Scientist: The target is a Brachybacterium acetyltransferase, a ribosomal protein N-acetylase: MIRLRPLHPDDAGTIAGWAADPVFVEHAGWSPDLERSTMYEFWHGVAIAPPRELVRLVATLEGEIVGYADLHGADPSERELGYAVGPSARWGQGLGTAVARAGLSHGFDELGLEEIWAEAPPANTASVRILERLGMRRTGTGDEDEFLGEPTRCAQYRITRREHARLSGPAAPPAPAPGPTGTARYR

The starting design is a 93-residue minibinder: MADPEEVIKELKAVDPSDINAGKKILEILEKYVDVVEEMDDESLAEVAYALLKVIFTSAGGRKGRKLERKIRKILGERYKEALSLLAEKLKKQ

Computed backbone of the complex, before any changes:
Amino acid sequence: MIRLRPLHPDDAGTIAGWAADPVFVEHAGWSPDLERSTMYEFWHGVAIAPPRELVRLVATLEGEIVGYADLHGADPSERELGYAVGPSARWGQGLGTAVARAGLSHGFDELGLEEIWAEAPPANTASVRILERLGMRRTGTGDEDEFLGEPTRCAQYRITRREHARLSGPAAPPAPAPGPTGTARYR
Amino acid sequence: MADPEEVIKELKAVDPSDINAGKKILEILEKYVDVVEEMDDESLAEVAYALLKVIFTSAGGRKGRKLERKIRKILGERYKEALSLLAEKLKKQ
């Protein structure tokens, strides 16, 4: 069972270690020019003094860190969801969907959000499938971006609290996840 | 007549929680690119630290990568040098 908890400074070492995984770095949209020591400094810094506009949650599976979920924005009723599973060796096991779903539940249940949005490059078909599996609706196209060295514009998705509650009903079993094809997400 | 300390002070004055923080640091860099080009190693590492503070705390993940690409267009190879100097400084601490 995936569990989310607030980022702690002691988590920074494990998460910064994913900088050594070039497949993760490229797909997660992390900068390829940042070394582990730099990633540690800034992940540790966010844990010590989190910005008001960022709720960053560590995802654990049986006590081990497997990813993170972000809820970012200044609006009291709406935030952007980002998430990642790391390192890339953990991909293909349904963890991306589980982390992202937990992020939605946290945003609606703990933060009291009315709406959550997310985006993915269209070529990142695993991430698009995750957003669709979460019940999010395609709502638009984002600004110019890049994915795997190619220009793109992200597909944008949105879900309301009411839509999420209807799909997540107390008795509904989780759908079998086909597993993300190894794409981590953040934003 | 800006000097390296003035540029660093302006960058550090940007509130990383400001939704416009990325735009503000880009404007500062465009104004002072010639000063950044001439900085010594210690000052350049401080520039990198100030930029990354905004990248990590206000812009988020993919948006942080977008901001970094814009910084690289302004500073060119000097940005990579700044990151390397910062990384060396952080390893020694």

Where do they meet?

Colleague: Binder helix 3 covers the target's hydrophobic Leu34, Met39 and Phe42. Helix 4 offers arginines to the target's Asp33, Asp145 and Glu146, and helix 5 lies along target residues 33 to 41. All structures and binding changes here are computed, with nothing measured at the bench.

Scientist: Mutations are always in the binder, and the partners we name are the target's. Loop residue Ser17 grazes Pro51, Arg52 and Glu53, while Thr57 in helix 3 rests on Pro51. Does predicted binding survive Ser17Asp+Thr57Tyr intact?

Colleague: Yes, and it is predicted to improve, making this the baseline. Asp17 forms a salt bridge with Arg52 and hydrogen-bonds to its backbone. Tyr57 covers Val46 and Pro51 and hydrogen-bonds to the Ala49 backbone. Either the charge pairing or the larger ring could be responsible.

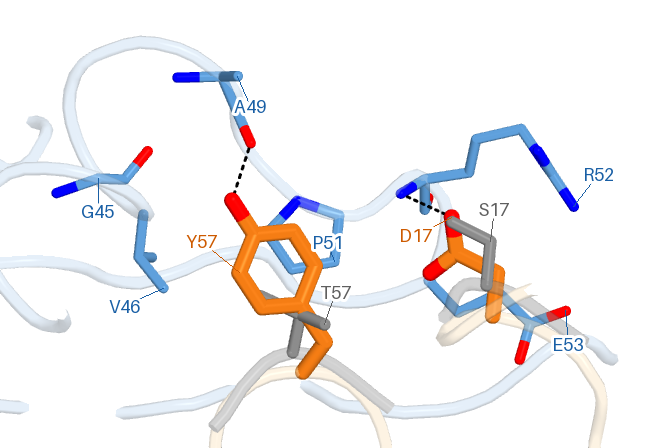
Ser17Asp+Thr57Tyr near Val46, Ala49, Pro51 and Arg52, with old side chains gray, new ones orange and target residues blue. Dashes in these pictures mark polar contacts in a single prediction; the text goes by what most predictions agree on, which may be fewer bonds.

Scientist: Phe56 in helix 3 contacts Leu34, Met39 and Phe42, and Leu83 in helix 5 touches Leu34. Would Phe56Leu+Leu83Gln be expected to raise or lower binding?

Colleague: It is expected to lower it. Both still touch Leu34, but Leu56 misses Met39. A smaller side chain and a more polar one probably cover this hydrophobic patch less well.

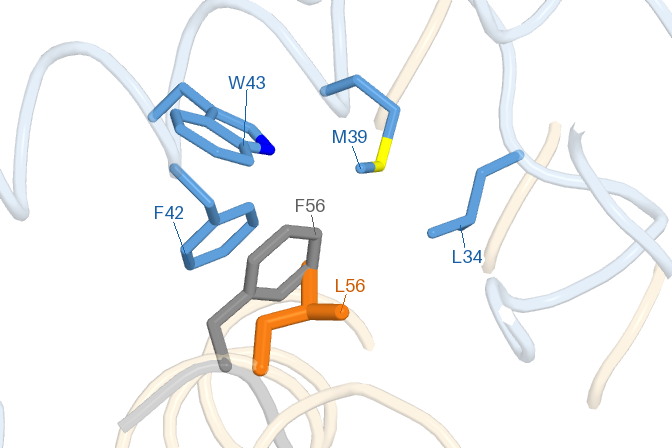
Phe56Leu beside target Leu34, Met39 and Phe42.

Scientist: Tyr49 in helix 3 hydrogen-bonds to Glu41 and leans on Phe42; Ala59, in a loop, has no steady partner. Would Tyr49Lys+Ala59Ser be preferred over the baseline?

Colleague: No, the baseline is predicted to bind better. Lys49 only brushes Glu41 and Phe42, and Ser59 skims His72. Opposite charge alone apparently cannot replace tyrosine's ring and hydroxyl.

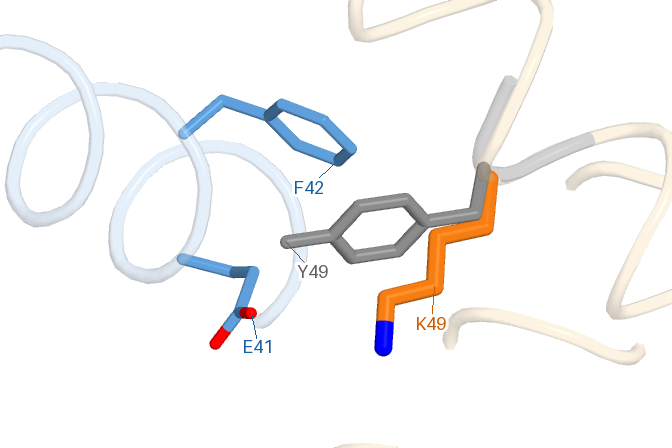
Tyr49Lys beside target Glu41 and Phe42.

Scientist: Gly61 in helix 4 has no steady contact, unlike Phe56 on its hydrophobic patch. Does modelled binding survive Phe56Ile+Gly61Arg?

Colleague: No, it weakens in the model. Arg61 gains a salt bridge with Asp70, but Ile56 retains only Phe42. The lost coverage plausibly outweighs the new pairing.

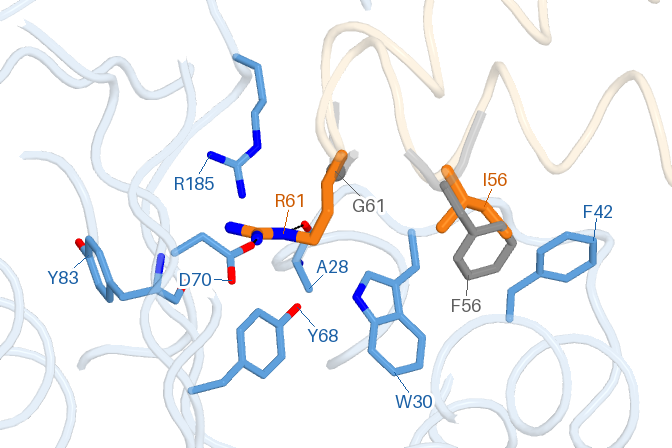
Phe56Ile+Gly61Arg with target Phe42, Trp30 and Asp70.

Scientist: Arg69 in helix 4 pairs with Asp145 and Glu146, while Leu86 in helix 5 grazes Thr38 and Phe42. Is Arg69Lys+Leu86Glu predicted to raise or lower binding?

Colleague: Lower it, the prediction says. Lys69 pairs only with Glu146. Glu86 hydrogen-bonds to Thr38, but Tyr49 loses Glu41. Arginine's broad charged group may be better at spanning neighboring acids.

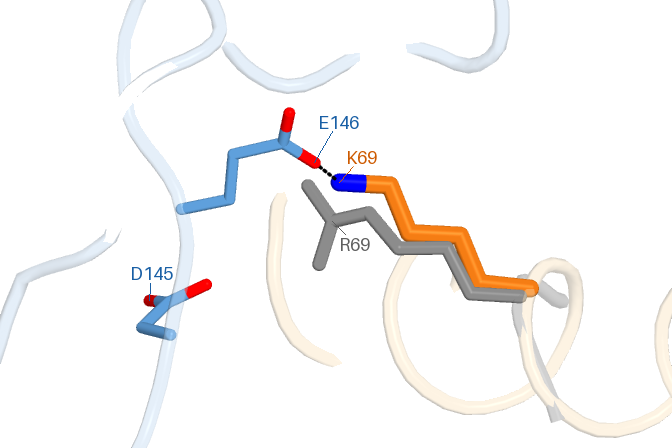
Arg69Lys beside target Asp145 and Glu146.

Scientist: Loop residue Asp15 now has a salt bridge with Arg52, and Arg65 in helix 4 skims Gly29, Trp30 and Pro32. Would Asp15His+Arg65Glu be preferred?

Colleague: No; neither is predicted to bind better, so the baseline stays. His15 loses the bridge, and Glu65 touches Gly29 while sitting near the like-charged Asp145. Both positions seem peripheral, unless their effects cancel.

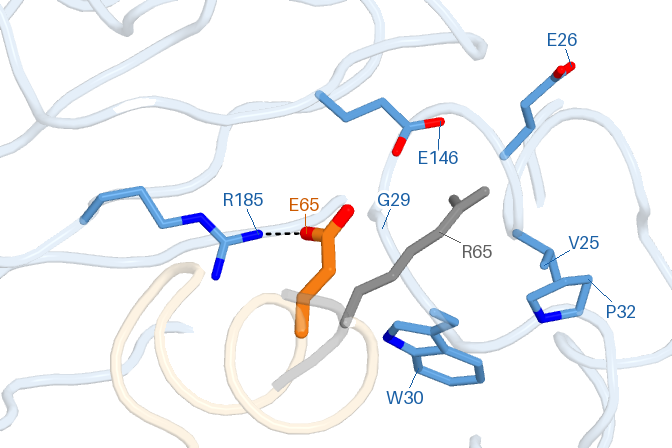
Arg65Glu near target Gly29, Trp30 and Pro32.

Scientist: Asp17 holds Arg52 by side chain and backbone, and Arg65 has only those glancing contacts. Does computed binding survive Asp17Phe+Arg65Tyr?

Colleague: No, it is expected to weaken. Phe17 lies against Pro51 and Glu53, and Tyr65 against Gly29 and Trp30, but both Asp15's and Asp17's links to Arg52 disappear. Added packing seemingly does not repay that loss.

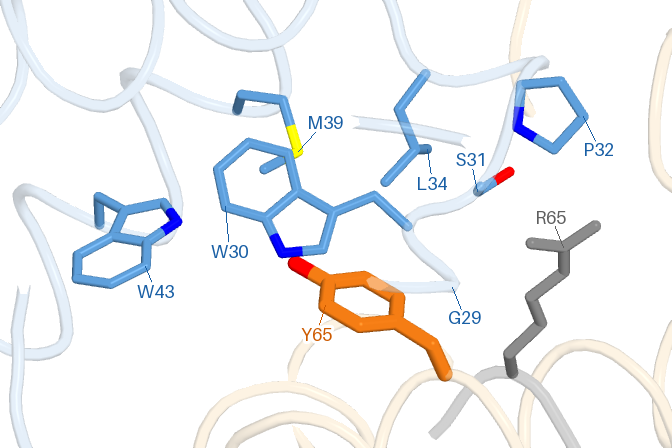
Arg65Tyr near target Gly29, Trp30 and Pro32.

Scientist: Neither Ala59 nor Gly61 steadily touches the target. Would Ala59Thr+Gly61Arg raise or lower predicted binding?

Colleague: Raise it, according to the model, and this becomes the baseline. Thr59 settles against His72, perhaps helped by its extra bulk. Arg61 has no steady partner here, so the contacts explain little, and neither mutation can take sole credit.

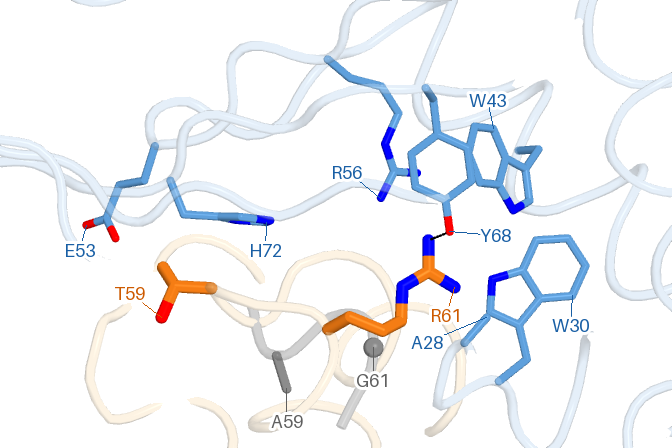
Ala59Thr+Gly61Arg near target Trp30, Tyr68 and His72.

Scientist: Arg61 is unpaired, while Ala87 in helix 5 touches Glu35 and makes a backbone hydrogen bond to Ser37. Would Arg61Lys+Ala87Leu be preferred?

Colleague: No, the baseline is predicted to bind far better. Lys61 reaches Trp30 but approaches the target's positive Arg56. Leu87 keeps Glu35 and loses the Ser37 bond. Repulsion, crowding or both may be at work.

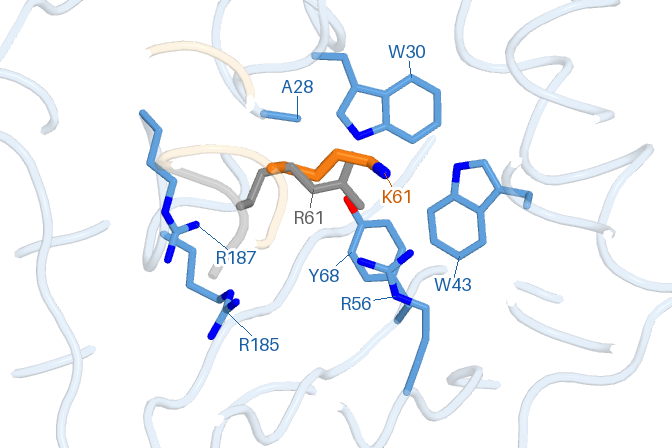
Arg61Lys near target Trp30 and Arg56.

Scientist: Arg62 in helix 4 pairs with Asp145, bonds to the Glu146 backbone and touches Glu119 and Cys154. Leu90 in helix 5 rests on Ser37, Thr38 and Glu41. Is binding expected to survive Arg62Tyr+Leu90Met?

Colleague: No, the modelled binding weakens sharply. Tyr62 has no steady contact. Met90 keeps leucine's partners, though Tyr49 loses Glu41. Removing a positive charge from this acidic patch is the likelier cause.

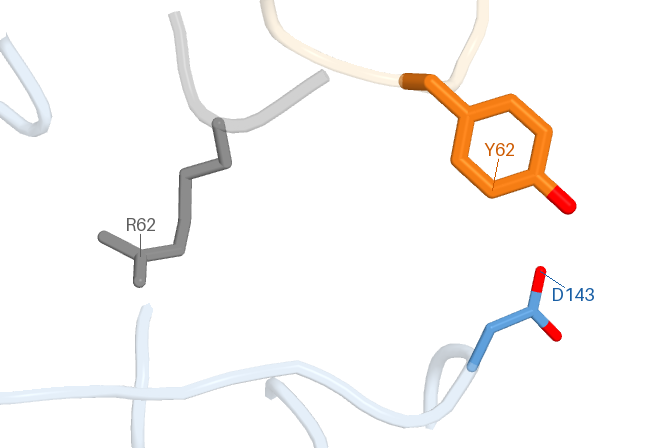
Arg62Tyr near target Asp143, with the old binder laid onto the new pose.

Scientist: Phe56 still spans Leu34, Met39 and Phe42, and the terminal Gln93 has no steady partner. Is Phe56Arg+Gln93Arg expected to raise or lower binding?

Colleague: Lower it greatly, by prediction, and the pose shifts. Arg56 on the binder touches Phe42 and Pro51 but abandons Leu34 and Met39. Arg93 pairs with Glu41, which probably cannot offset a charge on the hydrophobic patch.

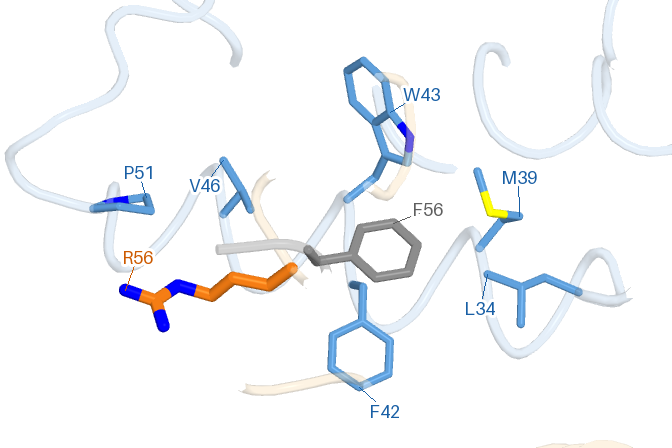
Phe56Arg among target Leu34, Met39, Phe42 and Pro51.

Scientist: Tyr49 engages Glu41 and Phe42, whereas Arg61 has no lasting contact. Would Tyr49Lys+Arg61Tyr be preferred?

Colleague: No, the baseline should bind far better, according to the model. Tyr61 lies along Gly29, Trp30, Ser31 and Leu34, yet Lys49 merely brushes Phe42. Losing the tyrosine at 49 again looks costly, though position 61 may contribute.

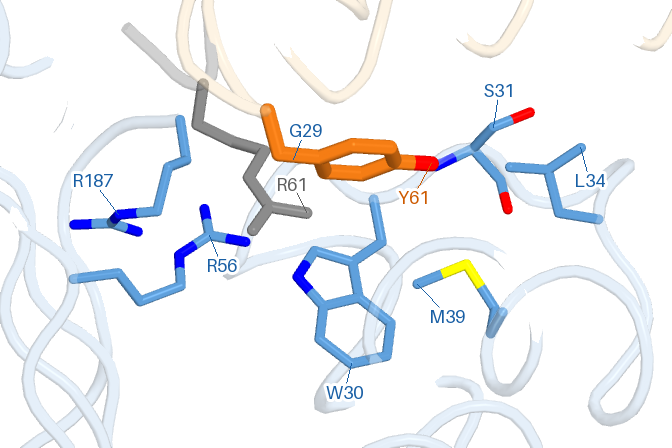
Arg61Tyr beside target Gly29, Trp30, Ser31 and Leu34.

Scientist: In helix 3, Leu52 and Lys53 both press on Phe42, and Leu52 also on Leu34. Does modelled binding survive Leu52Phe+Lys53Val?

Colleague: No, a large drop is predicted. Phe52 keeps both partners, but Val53 hardly reaches Phe42, and Tyr49 loses Glu41. Lysine's long carbon chain may supply packing that valine cannot, or the new ring may crowd its neighbors.

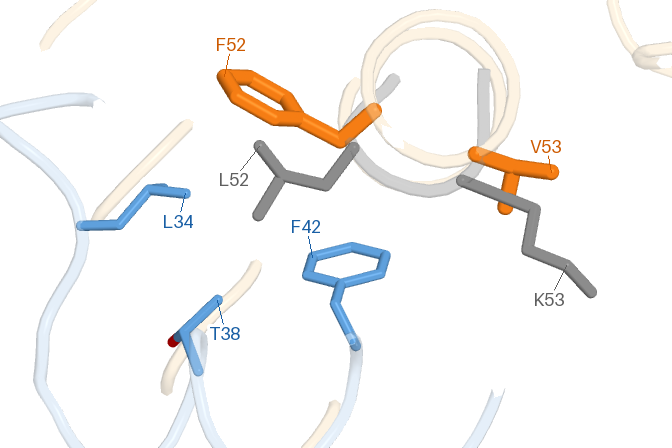
Leu52Phe+Lys53Val beside target Leu34, Thr38 and Phe42.

Scientist: Asp17 grips Arg52, and loop residue Ser58 has no steady contact. Would Asp17Val+Ser58Lys be predicted to raise or lower binding?

Colleague: It is predicted to lower it, and by a lot. Val17 touches Pro51 and Glu53 but loses Arg52, Lys58 skims His72, and Tyr57 loses its bond to Ala49. As with phenylalanine, a nonpolar residue at 17 seems a poor substitute for the acid.

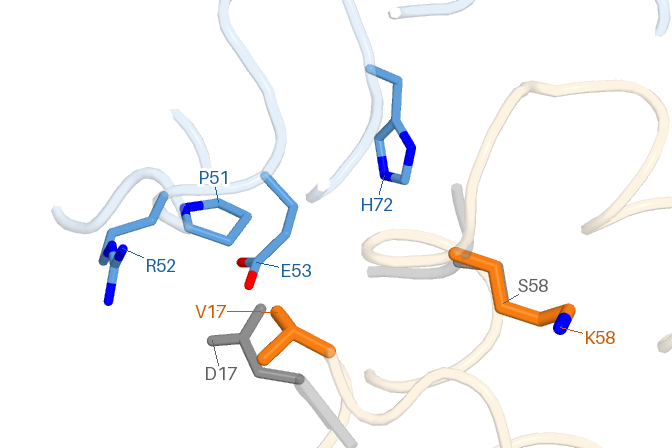
Asp17Val+Ser58Lys near target Pro51, Arg52, Glu53 and His72.

Scientist: Tyr49 bonds to Glu41, and Arg62 to Asp145 and the Glu146 backbone. Would Tyr49Trp+Arg62Lys be preferred?

Colleague: No, the prediction favors the baseline. Trp49 keeps Phe42 but loses Glu41. Lys62 pairs with Glu119 and touches Asp145, without the backbone bond. Keeping a ring and a charge is apparently insufficient when the hydrogen-bonding geometry changes.

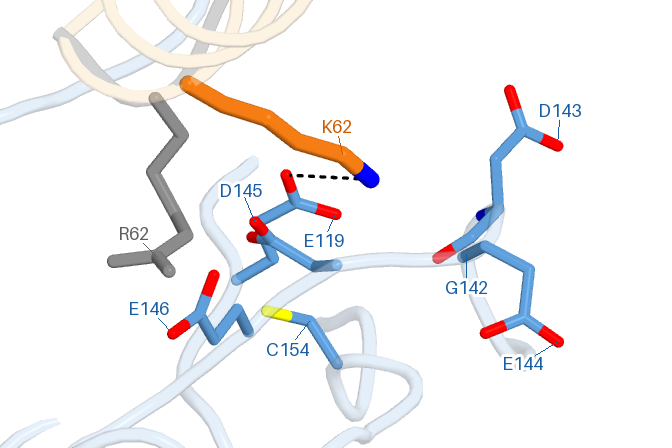
Arg62Lys among target Glu119, Asp145, Glu146 and Cys154.

Scientist: Leu83 now contacts Asp33 and Leu34, while Ala87 meets Glu35 and Ser37. Does predicted binding survive Leu83Asn+Ala87Gly?

Colleague: No, it is computed to weaken. Asn83 keeps only Leu34, and Gly87 keeps the Ser37 bond without touching Glu35. Both remove nonpolar surface, and glycine may also loosen the helix.

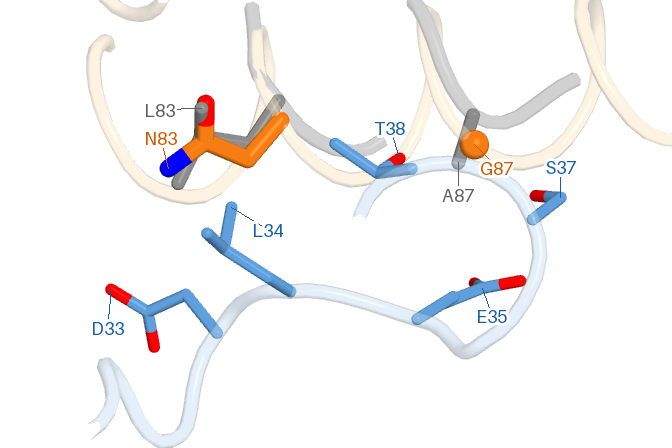
Leu83Asn+Ala87Gly along target Asp33, Leu34, Glu35 and Ser37.

Scientist: Arg65 grazes the stretch from Gly29 to Pro32, and Leu90 sits on Ser37, Thr38 and Glu41. Would Arg65Tyr+Leu90Tyr be expected to raise or lower binding?

Colleague: Lower it, going by the prediction. Tyr65 touches Gly29 and Tyr90 adds Phe42, but Tyr49 loses Glu41, as it did alongside Met90. Replacing Leu90 may disturb that neighboring bond.

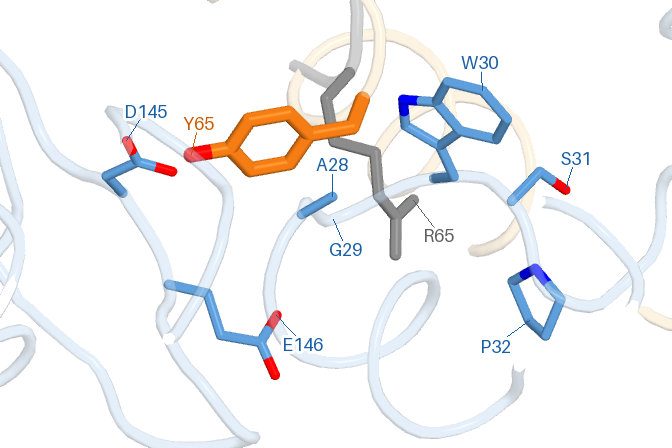
Arg65Tyr near target Gly29, Trp30 and Pro32.

Scientist: Which design comes out best overall?

Colleague: The one carrying Ser17Asp+Thr57Tyr+Ala59Thr+Gly61Arg, with a confidently modelled interface and far better predicted binding than the start: MADPEEVIKELKAVDPDDINAGKKILEILEKYVDVVEEMDDESLAEVAYALLKVIFYSTGRRKGRKLERKIRKILGERYKEALSLLAEKLKKQ

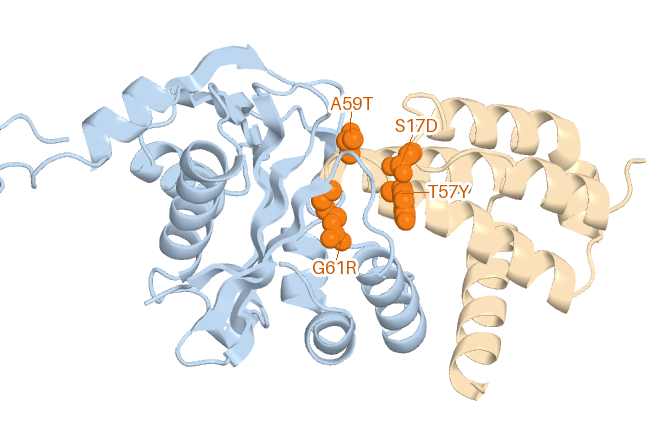
The final complex, with the target pale blue, the binder pale orange and side chains changed from the start as orange spheres.

Scientist: What does this target want from a binder?

Colleague: Every mutant is paired, so individual preferences are inferences. The predictions favor Phe56, Leu52 and the long chain of Lys53 over the target's patch around Phe42, with Tyr49 bonding to Glu41. They favor arginines at binder positions 62 and 69 facing Asp145 and Glu146, an acid at 17 for Arg52, and Tyr57 over Val46 and Pro51. Thr59, against His72, is favored together with Arg61. Helix 5 does best with leucines at 83 and 90 and a small alanine at 87.

They disfavor smaller or charged residues at 56, nonpolar ones at 17, lysine in place of those arginines, and new contacts that come at the expense of the Tyr49 bond to Glu41.